The starting design is a nanobody against adenine DNA glycosylase from a Candidatus Aminicenantes bacterium. Every structure and binding outcome here comes from prediction, and nothing has been measured.

Target sequence: MISMFRRNILRWYSTGRRTYPWRETTDPYRILIAEMMLQRTKADQVVNVYDEFFTTFNSPDAVIKCSDGRIESMLKPLGLRWRAKNFKKASQALLHTFGGRVPDTREELKTLPGVGDYVAGMVLSTAFCKCEWAVDSNVVRVFRRYFGIPTSREGRRDAHVTEMARIYSSSRNPGRANLAIVDFTGIVCLPRKPLCNSCGLRRRCNYFMNLDDKESKGKAVSTKSSINTVRGCIDYD

Starting nanobody: QVQLQESGGGLVQAGGSLRLSCAVSGIILSPAINYWYRQAPGKQRELVAIIININQMAYADSAKGRFTISRDNTKNTVYLQMDNLKPEDTAVYYCNALTDTGHYWGQGTQVTVSS

The predicted pose of the binder on its target:
Amino acid sequence: MISMFRRNILRWYSTGRRTYPWRETTDPYRILIAEMMLQRTKADQVVNVYDEFFTTFNSPDAVIKCSDGRIESMLKPLGLRWRAKNFKKASQALLHTFGGRVPDTREELKTLPGVGDYVAGMVLSTAFCKCEWAVDSNVVRVFRRYFGIPTSREGRRDAHVTEMARIYSSSRNPGRANLAIVDFTGIVCLPRKPLCNSCGLRRRCNYFMNLDDKESKGKAVSTKSSINTVRGCIDYD
Amino acid sequence: QVQLQESGGGLVQAGGSLRLSCAVSGIILSPAINYWYRQAPGKQRELVAIIININQMAYADSAKGRFTISRDNTKNTVYLQMDNLKPEDTAVYYCNALTDTGHYWGQGTQVTVSS
């Protein structure tokens, strides 16, 4: 069942993929910094700050040498002032603890300030091609709606959702799979008024099945694009 | 042809127990996700329990601690054990299977809990 769900998400993703600078690189440091910026901030707002950051700093060493005030000023448009210290502290940890490399395990990544399970999963899957899950509250919402999983107080730590997400990320291209579901949460399966009428997954969706009697569906969202998905990091199917 | 047939409903006193069965034919049950829903007169259909696999079950708040979903793959049958029944549990109970080809419904079985 999860393999079919993943296949349908990836089919949808192939028709209208968003592009951002951090999706056009495999550099783990660039991806890590981008994911740290993306927390609670829309991707379109991050693009200009990301570009300025990597124009100004070409290495963790350059970030460490920079004044706190300059980093804070650069991140101010994103509302990240109280988190600006995490970017410098993370760069310090990369140089002093990890030999100037971004570590490639979940446990090591999570020792970095401001890096939780979601950011670690995204870095591991997109930069290192590892079959690693990345779950935030938006991903939880899609799994709960589609499969009919009851609400849990554990949120993004729900054991049912985490196990399903682990299976979901077991694909030829785990980074693409994780990016696809994240985009699906923000484009189609919205927190309020999900766009079920234009959702290609609606026929097997538990949420839509229970709406079909009474509720209005969301607006149609459709783009037509052909994108070749050539290879995953691990072949499960 | 995928067919689901519920049985085991009936009239029971409050505090009593019932076991519902859902016999499934036309598919191998083990890869499917199985649900129990209920619908009381004039109310929306609501989830009662889900079995994702042999080790992953979840329940609506109204069912937790009283109801148990299980599956016997050798008999191709899904069960709902309902204990400590209350008048508000009175409804038509439906089983559902989510497969690669979609959701399939049984015709329902009536459960009536008298006070």

Residues are numbered sequentially along each chain, without an antibody numbering scheme.

The nanobody sits on a largely helical surface. In CDR1, Ile33 and Tyr35 lie against the target's Phe147. CDR2 reaches the target's Ile149, Pro150, His160 and Glu163, while CDR3 covers its Met1, Met4 and Arg204. The framework also takes part, with Tyr37 and Arg45 hydrogen bonding to the target's Asn206 and Asn210, and Trp105 resting on its Met209.

## Mutant 1: position 56

The glutamine 56 to methionine variant is predicted to bind the target better. In CDR2, Gln56 hydrogen bonds to the target's His160 and leans on Glu163. Methionine gives up that bond but keeps Glu163 and reaches the target's Met164. A flexible, nonpolar side chain seems to suit this helix face better than an amide. This mutant becomes the parent sequence, the base for further mutations.

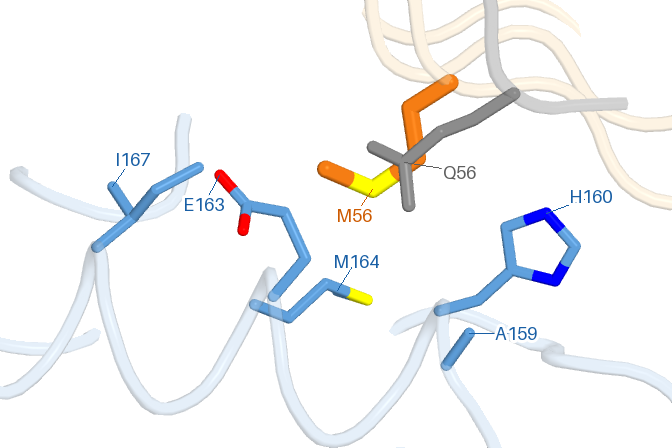
Glutamine 56 to methionine near the target's His160, Glu163 and Met164, with the old side chain gray, the new one orange and target residues blue. In every panel, a dashed line is a polar contact in that particular model; the text goes by what most predictions agree on, which may be fewer bonds.

## Mutant 2: position 101

The computed outcome of threonine 101 to tryptophan is an essentially unchanged complex. Thr101 in CDR3 makes a backbone hydrogen bond to the target's Arg203, whereas tryptophan only grazes Arg204. The binder's His103 also loses contact with the target's Asn206. The large ring apparently finds little to cover, and the parent sequence stays.

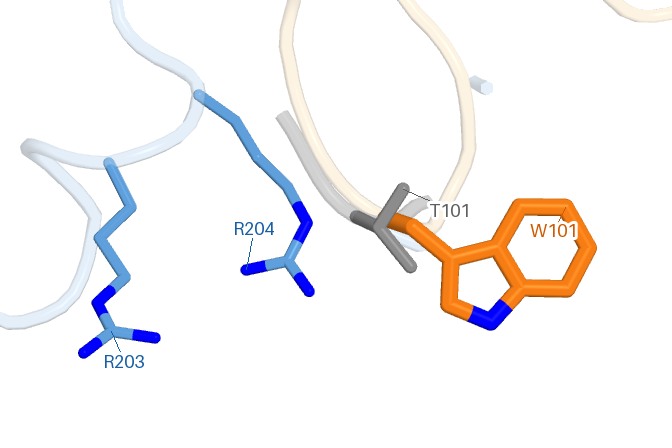
Threonine 101 to tryptophan beside the target's Arg203 and Arg204.

## Mutant 3: positions 32, 52 and 100

The model says that alanine 32 to asparagine, isoleucine 52 to valine and aspartate 100 to phenylalanine together weaken the interface greatly. No reliable placement emerges. In the parent sequence, Ala32 skims the target's Met1, Ile52 lies against Met164, and Asp100 meets Met4 and Arg204. Valine may fall short or phenylalanine may crowd its site, but the effects cannot be separated.

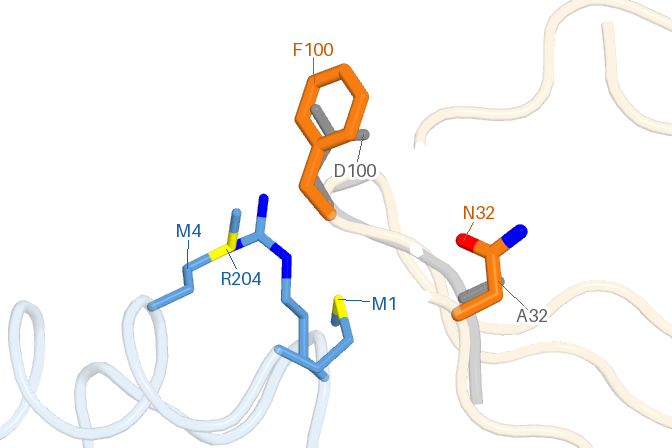
Aspartate 100 to phenylalanine and alanine 32 to asparagine, with the target's Met1, Met4 and Arg204.

## Mutant 4: positions 58, 98 and 101

With alanine 58 to isoleucine, leucine 98 to methionine and threonine 101 to tryptophan, predicted binding improves. Ala58 touches only the target's Pro150, while isoleucine adds Ile149 and His160. Met98 keeps leucine's contacts with the target's Met1 and Arg204 and extends to the rings of Tyr146 and Phe147.

Trp101 again just brushes the target's Arg204. Since it is neutral alone, fuller nonpolar packing at 58 and 98 is the likelier explanation, though neither is isolated. All three mutations enter the parent sequence.

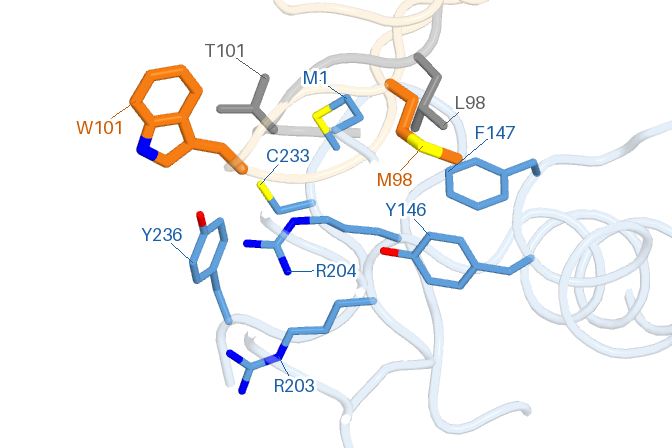
Leucine 98 to methionine and threonine 101 to tryptophan, with the target's Met1, Tyr146, Phe147, Arg203 and Arg204.

## Mutant 5: positions 59, 96 and 100

The predicted effect of tyrosine 59 to leucine, asparagine 96 to aspartate and aspartate 100 to glutamate, judged against the parent sequence, is a reduction in binding. Positions 59 and 96 lose their light contacts with the target's Pro150 and Met209, while Glu100 preserves aspartate's contacts. The nanobody shifts, and its Tyr35 gains a hydrogen bond to the target's Asn206. These small changes do not clearly explain the decline, and the mutant is set aside.

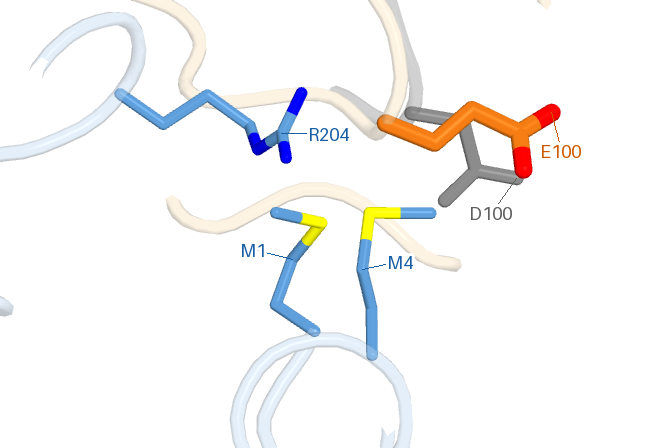
Aspartate 100 to glutamate near the target's Met1, Met4 and Arg204.

## Mutant 6: positions 33, 96 and 104

The variant with isoleucine 33 to leucine, asparagine 96 to glutamine and tyrosine 104 to aspartate is expected to bind far worse. Leu33 still meets the target's Met1 and Phe147, position 96 trades a faint touch on Met209 for one on Asn206, and 104 has no lasting contact either way. However, the nanobody moves, and its Trp105 comes off the target's Met209. The harm may therefore be indirect, through how the binder is seated.

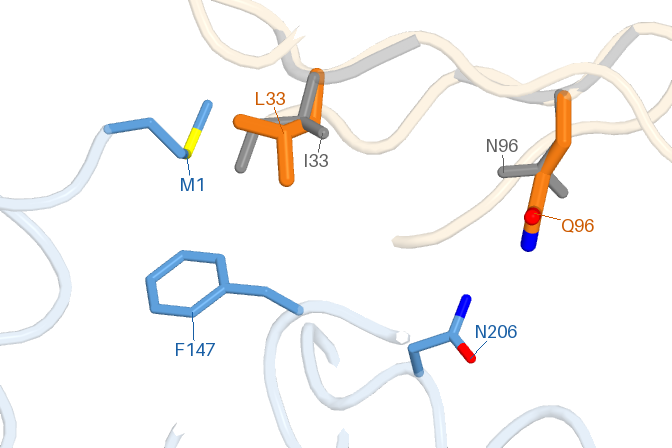
Isoleucine 33 to leucine and asparagine 96 to glutamine near the target's Met1, Phe147 and Asn206, with the old binder overlaid on the new pose.

## Mutant 7: positions 50, 58 and 103

The modelled outcome of isoleucine 50 to asparagine, isoleucine 58 to glutamine and histidine 103 to asparagine is a severely destabilized complex, with no dependable pose. Two amides replace nonpolar side chains facing the target's Ile149 and Pro150, where they may lose water without finding bonding partners. Also gone is the His103 ring, which bonds to the backbone of the target's Arg204 and rests on Met209.

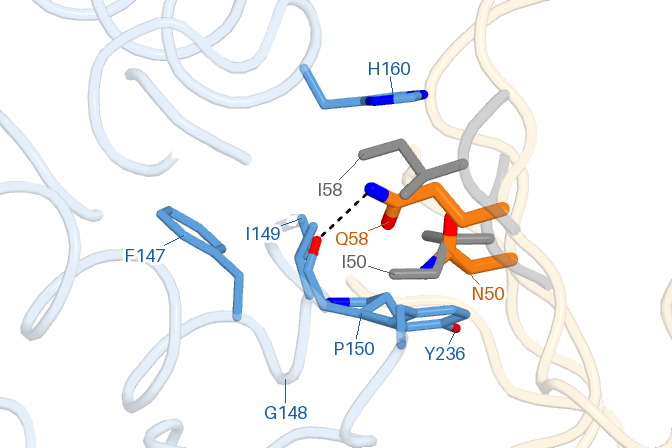
Isoleucine 58 to glutamine and isoleucine 50 to asparagine, with the target's Phe147, Gly148, Ile149, Pro150 and His160.

## Mutant 8: positions 32, 50 and 52

The model says that alanine 32 to valine, isoleucine 50 to methionine and isoleucine 52 to lysine weaken the interface sharply. It cannot place this mutant with confidence. Lysine puts a charge where Ile52 meets the target's Met164, a plausible cost. The other two mutations reshape side chains that only skim the target, and could also contribute.

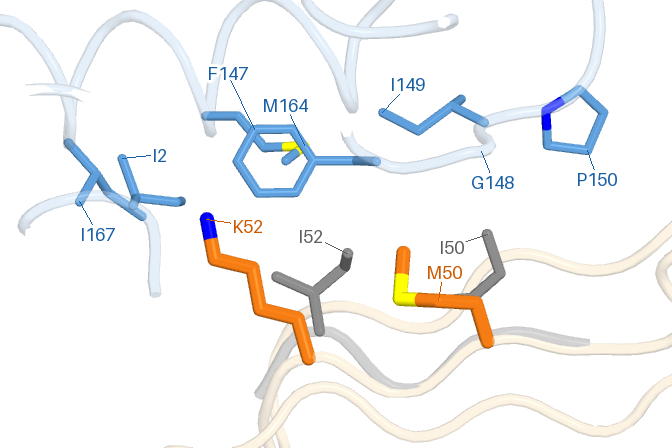
Isoleucine 52 to lysine and isoleucine 50 to methionine, overlaid on the earlier pose near the target's Phe147, Ile149, Pro150 and Met164.

## Mutant 9: positions 56, 98 and 102

With methionine 56 to isoleucine, methionine 98 to aspartate and glycine 102 to arginine, predicted binding falls steeply, and the pose is uncertain. Each has a possible cost. Isoleucine has less reach toward the target's Met164, aspartate brings charge to its Tyr146 and Phe147, and arginine adds positive charge beside its Arg203 and Arg204.

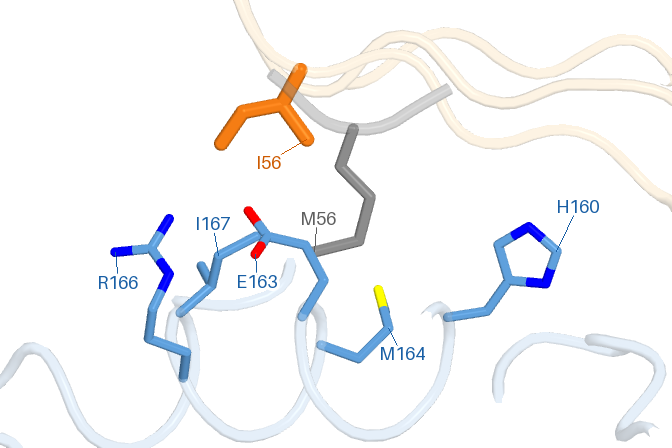
Methionine 56 to isoleucine beside the target's His160, Glu163 and Met164.

## Mutant 10: positions 32, 98 and 103

The computed effect of alanine 32 to tyrosine, methionine 98 to tyrosine and histidine 103 to glutamine is a large reduction in binding. No trustworthy pose is found. Two rigid rings may overfill the space around the target's Met1 and Phe147, and glutamine may not reproduce histidine's fit between its Arg204 and Met209.

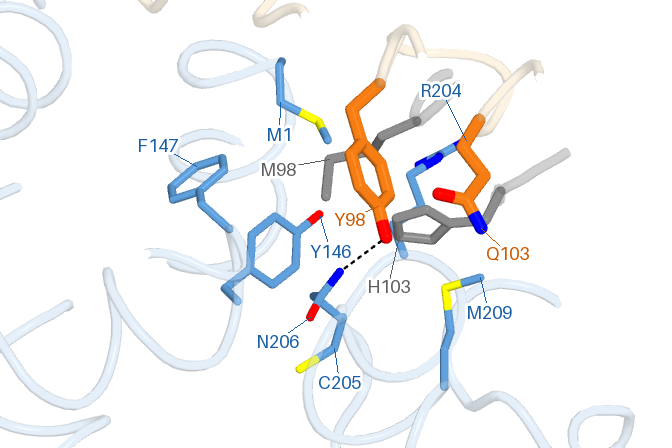
Methionine 98 to tyrosine and histidine 103 to glutamine, with the target's Met1, Tyr146, Phe147, Arg204 and Met209.

## Mutant 11: positions 52, 59 and 100

The variant with isoleucine 52 to serine, tyrosine 59 to lysine and aspartate 100 to phenylalanine is predicted to bind much worse. It has no settled placement. Serine removes most of the side chain facing the target's Met164, and lysine adds charge near Pro150. As in mutant 3, a smaller residue at 52 accompanies Phe100, so the two remain confounded.

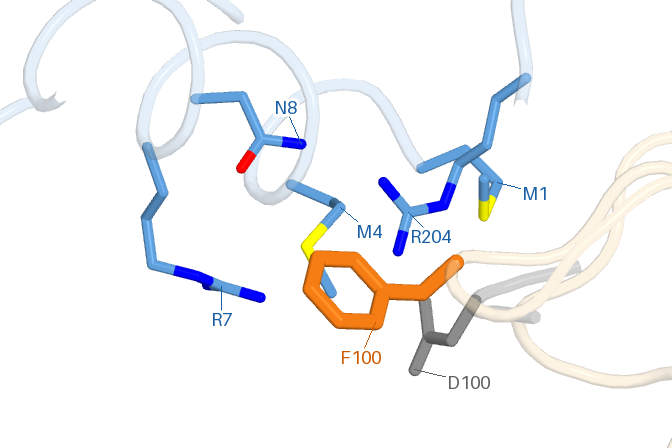
Aspartate 100 to phenylalanine, overlaid on the earlier pose near the target's Met1, Met4 and Arg204.

## Mutant 12: positions 32, 50 and 102

The predicted outcome of alanine 32 to valine, isoleucine 50 to threonine and glycine 102 to serine is a much less stable complex. Thr50 gains a hydrogen bond to the backbone of the target's Gly148, and the binder's Tyr35 and Leu47 add contacts with that loop. Ser102 barely reaches the target's Arg204, while Val32 and Met98 both lose its Met1. That loss may outweigh the new bond, though the contacts hardly explain so large a drop.

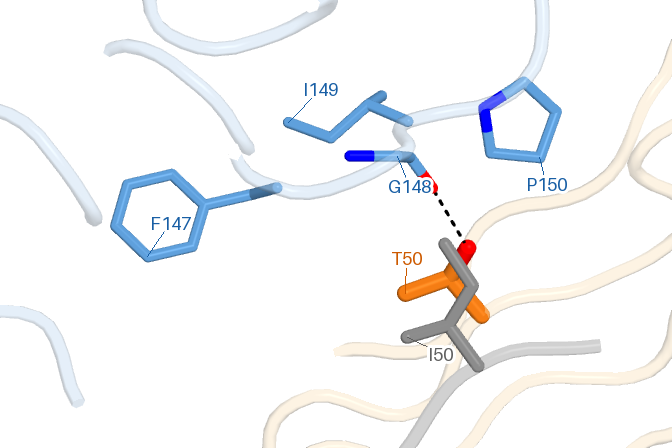
Isoleucine 50 to threonine beside the target's Phe147, Gly148, Ile149 and Pro150.

## Mutant 13: position 100

The model says aspartate 100 to proline weakens the interface. Proline keeps the contact with the target's Met4 and the backbone bond to Arg204, and adds Met1. Elsewhere, the binder's Ile50 and Met57 gain contacts, but Met56 leaves the target's His160 and Trp105 leaves its Met209. The local fit looks sound, so the cost may lie in these distant adjustments. The parent sequence is still mutant 4.

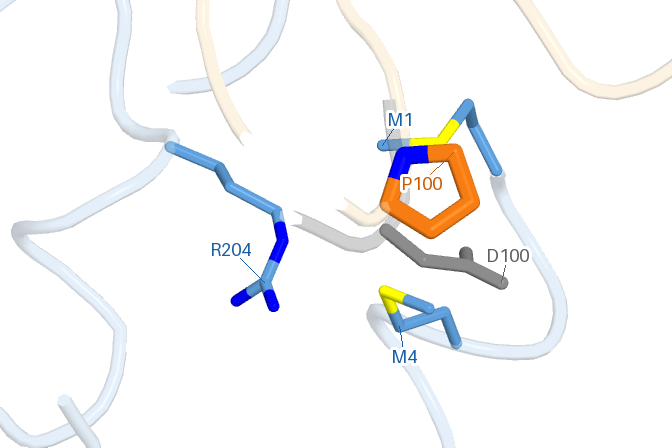
Aspartate 100 to proline with the target's Met1, Met4 and Arg204.

## Mutant 14: positions 101, 102 and 103

With tryptophan 101 to threonine, glycine 102 to aspartate and histidine 103 to arginine, predicted binding holds about steady. Thr101 makes a backbone hydrogen bond to the target's Arg204, and Asp102 forms a salt bridge with Arg203. Arg103 retains histidine's bond to the target's Arg204 backbone and lies against Asn206 and Met209. The new polar contacts bring no clear gain, perhaps because water competes for them, and the mutant is not adopted.

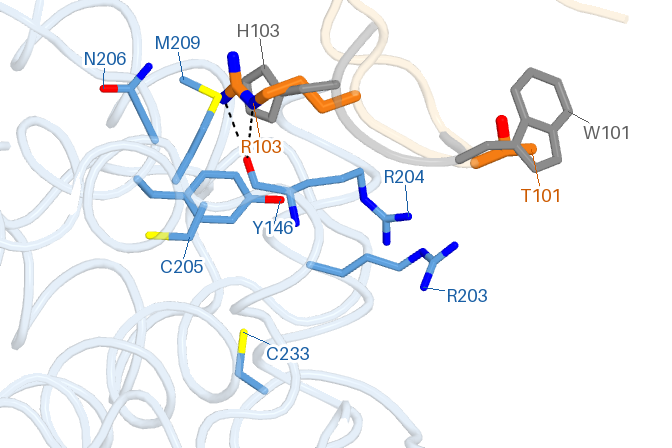
Histidine 103 to arginine and tryptophan 101 to threonine, with the target's Arg203, Arg204, Asn206 and Met209.

## Mutant 15: positions 31, 100 and 104

The predicted effect of proline 31 to aspartate, aspartate 100 to proline and tyrosine 104 to methionine is an improvement in binding. Asp31 grazes the target's Met1 just as proline does, Pro100 keeps aspartate's contacts with Met4 and Arg204, and Met104 stays clear of the target.

The contacts offer no explanation. Since Pro100 alone fares worse on the same parent sequence, one or both companions appear to matter, perhaps through loop shape. This mutant becomes the parent sequence.

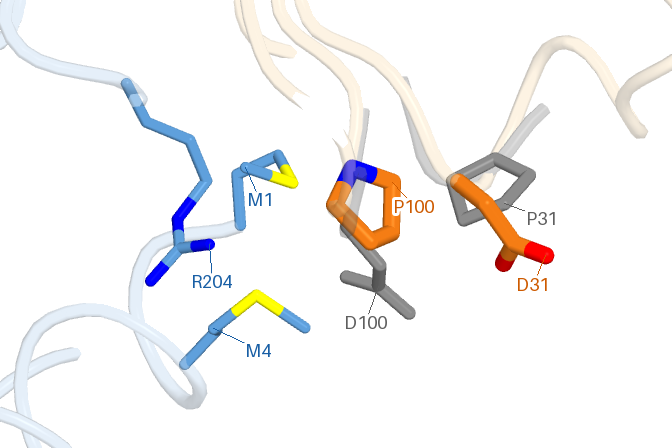
Aspartate 100 to proline and proline 31 to aspartate, with the target's Met1, Met4 and Arg204.

## Mutant 16: positions 53, 102 and 103

The variant with asparagine 53 to glycine, glycine 102 to aspartate and histidine 103 to arginine is expected to bind far worse. Gly53 loses a slight contact with the target's Ile167. Asp102 makes no salt bridge this time, and Arg103 keeps its bond to the target's Arg204 backbone but lacks histidine's packing on Arg204 and Asn206. The same pair is tolerated in mutant 14, so Gly53 or the different CDR3 neighbours may be responsible.

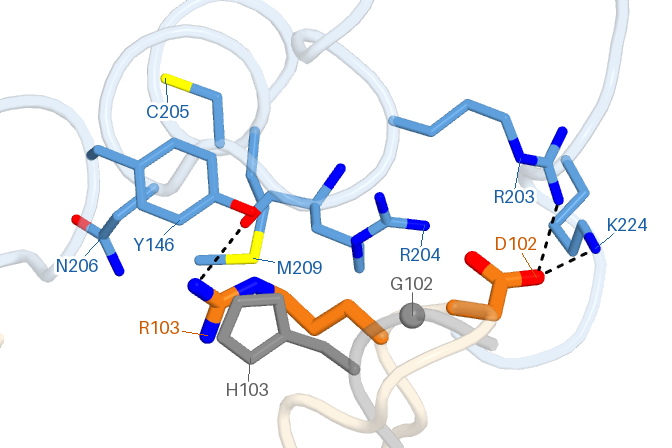
Histidine 103 to arginine and glycine 102 to aspartate, with the target's Arg203, Arg204, Asn206 and Met209.

## What the target wants

The best design is mutant 15, which carries Asp31, Met56, Ile58, Met98, Pro100, Trp101 and Met104. It is predicted to bind far better than the start, with a confidently modelled interface.

Final nanobody: QVQLQESGGGLVQAGGSLRLSCAVSGIILSDAINYWYRQAPGKQRELVAIIININMMIYADSAKGRFTISRDNTKNTVYLQMDNLKPEDTAVYYCNAMTPWGHMWGQGTQVTVSS

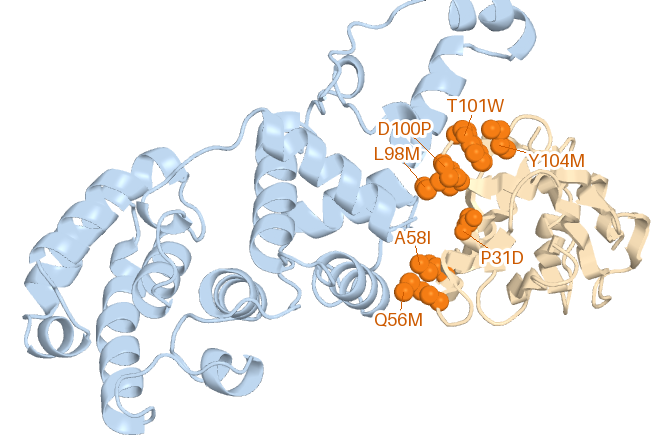
The final complex, with the target pale blue, the binder pale orange and side chains that differ from the start as orange spheres.

The predictions favor nonpolar side chains that reach well across this surface. Met56 against the target's Glu163 and Met164 is the one gain traced to a single mutation. Ile58 over the target's Ile149 and Pro150, and Met98 against its Met1, Tyr146 and Phe147, are supported as a pair.

Around these, the favored design keeps Ile33 and Tyr35 on the target's Phe147, Leu47 on Pro150, Ile52 on Met164 and Trp105 on Met209. Its polar anchors are Tyr35 to the target's Phe147 backbone, Tyr37 to Asn206, Arg45 to Asn210 and Asp213, and both His103 and the backbone at 100 to Arg204. Position 101 accepts threonine or tryptophan, while proline at 100 is favored only alongside the mutations at 31 and 104.

The predictions disfavor polar or charged residues at 50, 52, 58 and 98, larger residues at 32, phenylalanine at 100 and amides at 103. These cautions all come from combined mutations, so none is established individually. An added hydrogen bond or salt bridge does not reliably improve predicted binding here, especially when existing packing is lost.